# Tuning a minibinder against a branched-chain alpha-keto acid dehydrogenase subunit

A phenylalanine, the second of two in a row, sits midway along a strand of our target, the E1 component alpha subunit of branched-chain alpha-keto acid dehydrogenase from Bacteroidota. A 75-residue minibinder pairs its first strand with that one and lays its first helix against a neighboring target helix. All structures and outcomes here are computed, and none has been measured.

Target sequence: MKVVYPAFPYDAKGLLNTAITDPNPVLFFEHKGLYRSVRQHVPIDYFTLPFGKASLIRNGQDITVISYGAGVHWVLECLEKYPKVSVDIIDLRTLQPLDTQTIFNSVKKTGKAIILQEDSLFGGIASDISALIMEECFKYLDAPVKRVASIETPIPFAKTLEDQYLPKERFETELLKLLEY

Starting binder: GDDDDDELFLEALEELLEELFEEDDDDDDDTVFVLVIDSKKKKIDIYRLNKDFGFGATIVAVMQLDNGVVIIRIS

Predicted structure:
């Protein structure tokens, strides 16, 4: 089964067109609010984008940031505060299959990786990516791979647990720590 | 042929998604739709994910291409 979660309207159109002809079942996620603040030209004519290809939204030298869905927008919003940070930003676009080659090439270049998992719906994906990076990129790492994800709890118990679901603030903290590592 | 049917299916899907997204003009709407796409059956089940702390989804539409005809069921 394929799992697809675009963060931008261009990618949504191209990947959806691929999904309707893919021989396997596809889970396709559409987050209504992500596209309203994005000014992007989307072709009217039919086009496709391949599954299993991430998008490198920004190119840099110091750190690799990996995310999907709303997490991509949180990363971009955070980095407005830090315009001098030299960062690769990888938008996964496809969660199954993963574009491991884009991930590995970036991490081998930057030596530092942080993964922002948007929600608990894809539990374990940040841990899976971290394990893949350790297996392939260990010799290139200057710091441990950091993962920022929603806390997997069986039911919110209190407002304190709700505060633990603020991954964009935790992402900023961990990003700054990792940059100083 | 099959290409014409695929074009008809795509056009209907785009119209359905636009209709589902044309809800309230609330810009902070965190609504997530999950499309379960089975291309062999030319069938798409569309779910709205629950926003609160629970896990689950509510079906909002089923779209299917059957003998050159697009059938849409809104829940």
């Amino acid at each position: 089964m394929k799992v697809v979660y675009p963060a931008f309207p261009y990618d949504a159109k191209g990947l959806l067109n691929t999904a309707i002809t893919d021989p396997n079942p596809v889970l396709f996620f559409e987050h209504k609010g992500l596209y309203r603040s994005v000014r992007q030209h989307v072709p009217i004519d039919y086009f496709t984008l391949p599954f299993g290809k991430a998008s490198l939204i920004r190119n840099g030298q110091d750190i690799t940031v990996i995310s999907y869905g709303a997490g991509v927008h949180w990363v971009l919003e955070c980095l407005e505060k830090y315009p001098k940070v030299s960062v690769d930003i990888i938008d996964l676009r496809t969660l199954q299959p993963l574009d491991t080659q884009t991930i590995f090439n970036s991490v081998k270049k930057t030596g530092k990786a942080i993964i922002l998992q948007e929600d608990s719906l894809f539990g374990g994906i940040a841990s899976d990516i971290s394990a893949l990076i350790m297996e392939e990129c260990f010799k290139y790492l200057d710091a441990p791979v950091k993962r920022v994800a929603s806390i997997e709890t069986p039911i919110p118990f209190a407002k304190t647990l709700e505060d633990q679901y603020l991954p964009k603030e935790r992402f900023e903290t961990e990003l700054l720590k990792l940059l100083e590592y | 042929g099959d290409d014409d049917d695929d074009e008809l299916f795509l056009e209907a899907l785009e119209e359905l998604l636009e209709e589902l997204f044309e809800e309230d003009d609330d810009d902070d709407d965190d609504t997530v739709f999950v499309l379960v796409i089975d291309s062999k059956k030319k069938k798409i089940d569309i779910y709205r994910l629950n926003k609160d702390f629970g896990f689950g989804a509510t079906i909002v539409a089923v779209m299917q291409l059957d003998n050159g005809v697009v059938i849409i069921r809104i829940s």

A script chooses the substitutions. Each mutant is built on and compared with the working design, the best binder so far. Residues belong to the binder unless marked as the target's.

1. What does L35P do in the first strand? L35 makes a backbone hydrogen bond with target F28. Result: The mutant ranks far worse, and the starting binder remains the working design. No reliable pose emerges. Proline lacks an amide hydrogen and restricts the backbone, so it probably disrupts the pairing of the two strands.

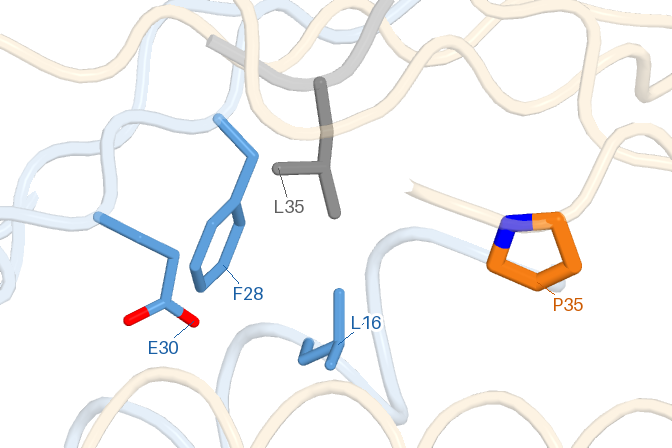
L35P overlaid on the earlier pose near target L16, F28 and E30, with the old side chain gray, the new one orange and target residues blue. Only one of the repeated predictions is pictured each time, with dashes for its possible hydrogen bonds; the text follows the consensus of the predictions, so the two can differ.

2. How do E7R, L17M and F33Y fare together? On the helix, E7 has no lasting target contact and L17 grazes target L16 and E30. On the strand, F33 pairs its backbone with target E30. Result: The predicted effect is positive, and all three enter the working design. R7 still has no regular partner, M17 grazes only target E30, and Y33 keeps the backbone bond, while L49 loses its packing against target F29. These contacts do not explain the gain, and no single substitution can take the credit.

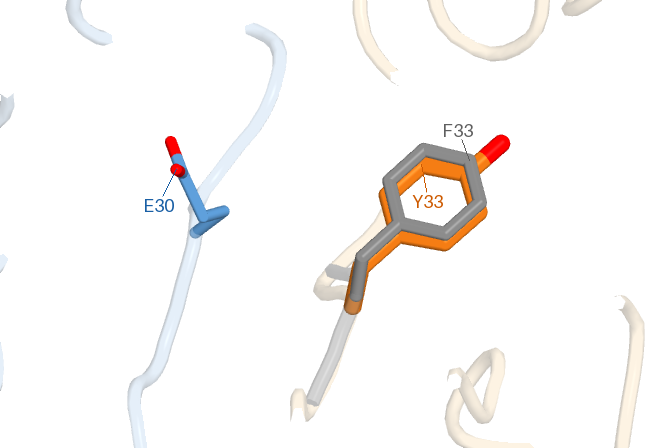
F33Y beside target E30.

3. What happens when D29R reverses a charge in the loop before the strand? D29 forms a backbone hydrogen bond with target G33 and a salt bridge with target R36. Result: This is predicted to destabilize the complex greatly, and it is dropped. R29 puts a positive charge near target R36, and the pose shifts. T31 loses its backbone bond to target K32, and the helix exchanges some contacts for others. Turning attraction into repulsion is the likely cause.

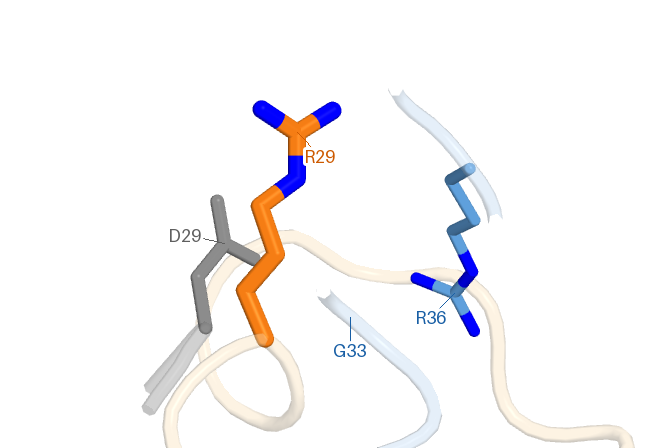
D29R with target G33 and R36.

4. Does the extra carbon of V34I matter? V34, in the strand, packs against target F29. Result: The ranking is essentially unchanged, so valine stays. I34 rests on the same ring. Both side chains are hydrophobic and beta-branched, a shape that suits strands, which may be why they behave alike.

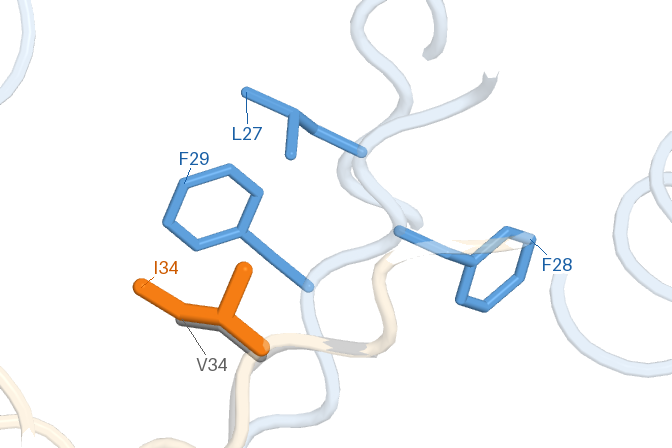
V34I alongside target L27, F28 and F29.

5. What comes of combining M17T, D24A and V32A? M17 brushes target E30, loop residue D24 has a backbone hydrogen bond to target K32, and strand residue V32 lies against target H31. Result: The mutant underperforms badly in silico and is set aside. T17 and A24 make no consistent contact, though A32 still reaches target H31. Despite some new packing elsewhere, D29 and T31 lose their backbone bonds to target G33 and K32. A loosened loop may be the trouble, but the three substitutions cannot be separated.

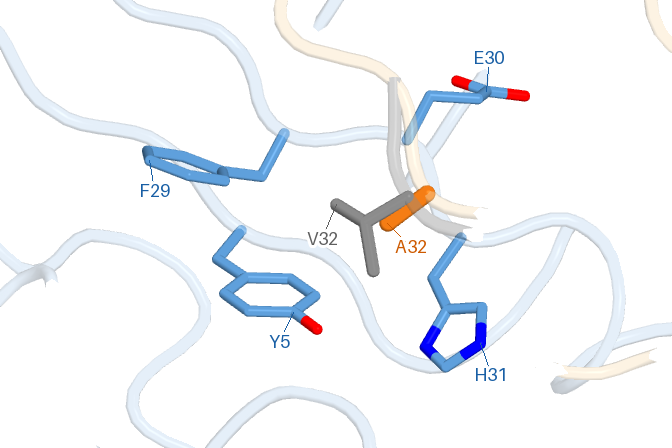
V32A among target Y5, F29, E30 and H31.

6. How does the helix respond to L13M? L13 packs against target L16. Result: It ranks worse, and leucine is retained. M13 touches both target L16 and I20, but the pose moves. D29 gains a backbone hydrogen bond to target H31, while L35 comes away from target E30. The longer, more flexible methionine may seat the helix less well, even though it reaches more of the target.

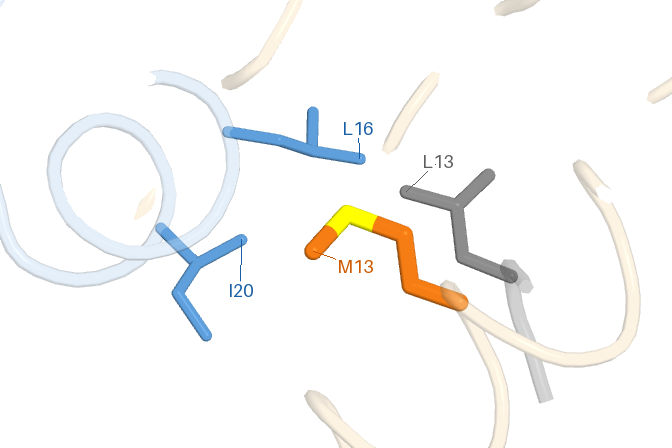
L13M facing target L16 and I20.

7. What is the joint effect of D29L, I37R and K40Y? D29 holds target G33 and R36. I37 packs against target A19 and F28 and pairs its backbone with target V26, while K40, in the following loop, only skims target P23. Result: The predicted effect is strongly negative, and none is kept. The binder cannot be placed with confidence. Leucine cannot form the salt bridge, and arginine brings charge to a hydrophobic patch. Either could be responsible, and the part played by Y40 is unknown.

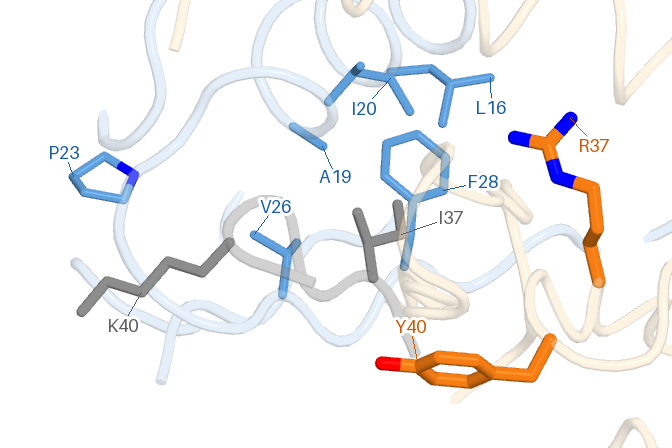
I37R and K40Y overlaid on the earlier pose, near target A19, I20, P23, V26 and F28.

8. What follows from D28A, V34W and V36F? D28 makes glancing contact with target K32, while the strand valines V34 and V36 rest on target F29 and L27, respectively. Result: The set is predicted to be very harmful, leaving the working design as it was. A28 grazes target G33 and R36, W34 spans target L27 and F29, and F36 lies on target P25 instead of L27. S39 and K42 pick up contacts with target I20, but L35 loses target E30. Two large rings may be too bulky for this face of the strand, although D28A could also contribute.

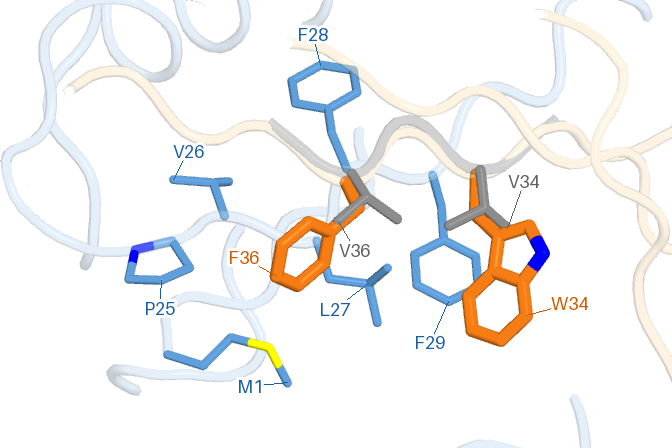
V34W and V36F beside target P25, L27 and F29.

9. Does lengthening a loop acid with D25E change anything? D25 has a backbone hydrogen bond to target K32. Result: The substitution is predicted to be harmless but no help, and is not adopted. E25 has no persistent target contact, which suggests that the bond contributes little.

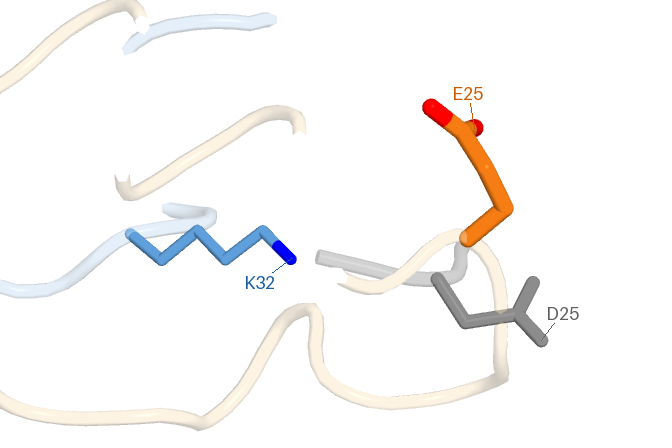
D25E near target K32.

10. What if D24G removes the neighboring side chain? D24 also makes a backbone hydrogen bond to target K32. Result: The mutant ranks about level with the working design, which keeps its aspartate. G24 only brushes that lysine. This hints that losing the acid at position 24 was not the main problem in mutant 5, though glycine and alanine shape a loop differently.

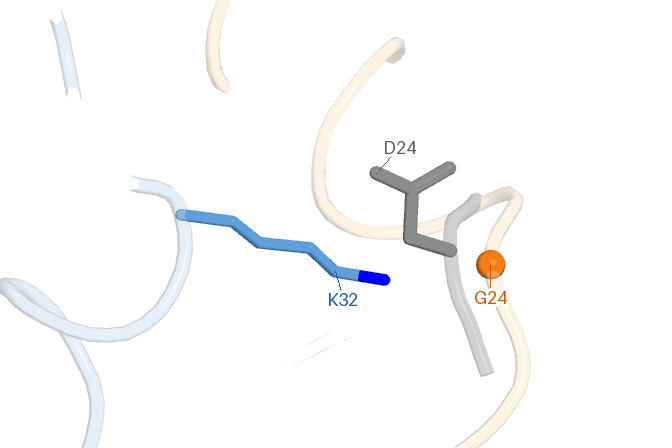
D24G near target K32.

11. How does a positive charge, D25K, behave in this loop? The starting point is again D25 and its backbone bond to target K32. Result: The predicted effect is neutral, and D25 remains. K25 makes only light contact with target K32, and F21 loses its own backbone bond to that residue. Unlike position 29, position 25 accepts either charge, perhaps because its side chain has no close partner.

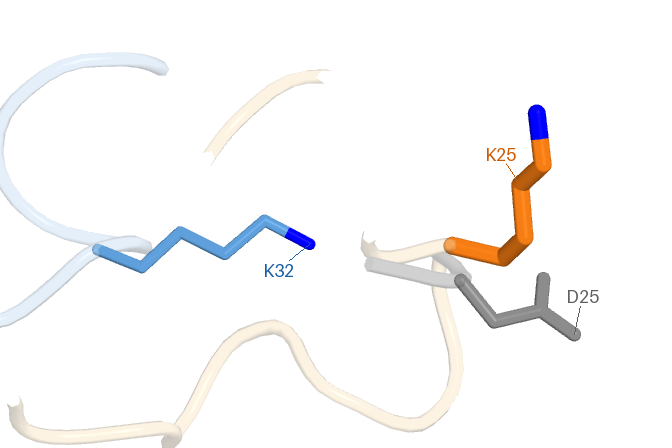
D25K near target K32.

12. What does neutralizing a loop charge with D26N do? D26 forms a salt bridge with target R36. Result: It performs much like the working design in silico and is not carried forward. N26 has no stable contact, and L49 regains its packing against target F29. This salt bridge appears dispensable, possibly because D29 is still available to pair with the same arginine.

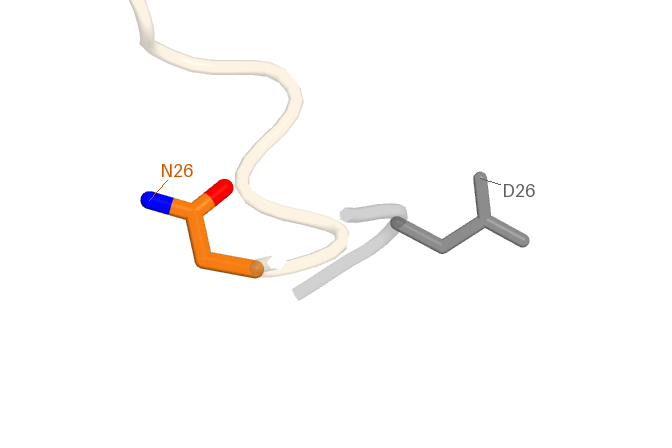
D26N with the old binder overlaid on the new pose, where no target residue is close enough to be drawn.

13. Where do F9E, T31V and I37T lead? F9, on the helix, has no regular target contact. T31 packs against target K32 and bonds to its backbone, and I37 sits on target A19 and F28 while pairing with target V26. Result: The trio ranks much worse and is discarded. No dependable pose is found. As in mutant 7, a more polar residue replaces I37, so lost hydrophobic packing is a plausible cause. Neither mutant isolates that position, however, and F9E might disturb the binder's own fold.

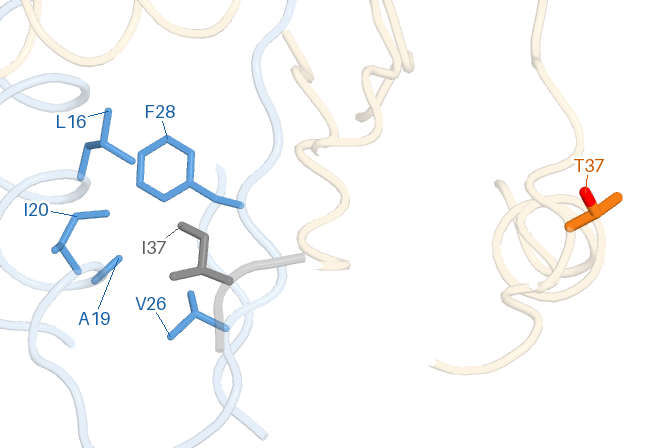
I37T overlaid on the earlier pose, with target L16, A19, I20, V26 and F28.

14. How do L13P, V32K and L49F play out? L13 rests on target L16 and V32 on target H31, while L49, in the second strand, skims target L121. Result: The mutant underperforms by a wide margin in silico, so the working design stands. K32 of the binder keeps target H31 and adds salt bridges to target E118 and D119, while F49 has no steady partner. P13 contacts target I20 instead of L16, and L10 loses target N17 and I20. Proline probably distorts the helix, which could mask any benefit from the new salt bridges.

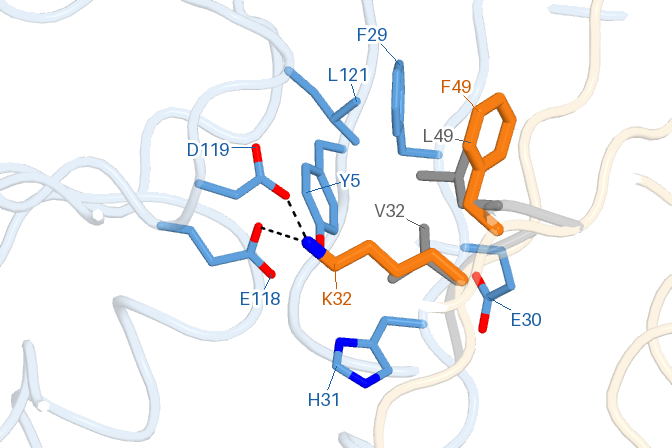
V32K and L49F with target H31, E118, D119 and L121.

15. What does trimming a helix side chain with F21V do? F21 packs against target K32 and makes a backbone hydrogen bond to it. Result: The substitution is predicted to stabilize the complex, and it joins the working design. V21 packs against target K32, Y35 and R36. M17 and E18 now reach target Y35, and D24 forms a salt bridge with target K32. Some packing is lost, namely L10 on target Y46, V32 on target H31 and L35 on target E30. The smaller side chain likely lets this end of the helix settle closer to the target.

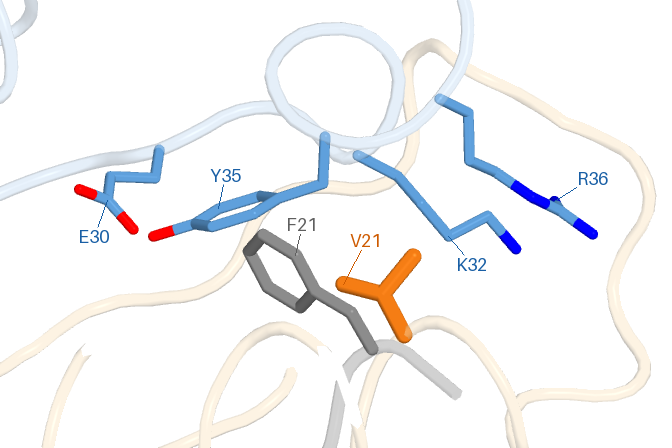
F21V with target E30, K32, Y35 and R36.

The best design overall is mutant 15, which carries E7R, L17M, F21V and F33Y. It ranks far better than the starting binder, and its interface is predicted with confidence.

Final binder: GDDDDDRLFLEALEELMEELVEEDDDDDDDTVYVLVIDSKKKKIDIYRLNKDFGFGATIVAVMQLDNGVVIIRIS

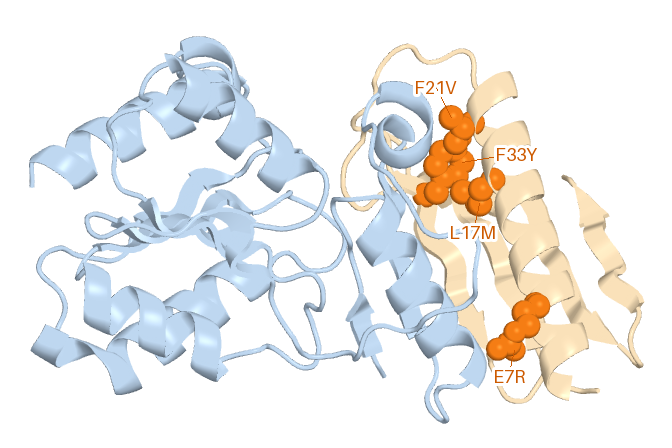
The final complex, with the target pale blue, the binder pale orange and side chains that differ from the start shown as orange spheres.

What does this target want from a binder? The predictions favor an unbroken strand in which positions 33, 35 and 37 pair their backbones with target E30, F28 and V26. Its side chains do well as modest hydrophobic groups: valine or isoleucine at 34 over target F29, valine at 36 on target L27, and isoleucine at 37 against target A19, I20 and F28.

On the helix, the predictions favor leucine over methionine at 13, facing target L16, while the untested L10 covers target L16, N17 and I20. At 21 they prefer a compact valine to phenylalanine, with M17 and E18 lying on target Y35. In the loop, they favor aspartate at 29 opposite target R36, with the backbones of 29 and 31 holding target G33 and K32. Positions 24 to 26 tolerate the single substitutions tried, although those came before F21V.

The clearest things to avoid are proline at 35 and a positive charge at 29. Proline at 13, large aromatic rings at 34 and 36, and polar or charged residues at 37 also look unfavorable, though each was modelled only alongside other substitutions.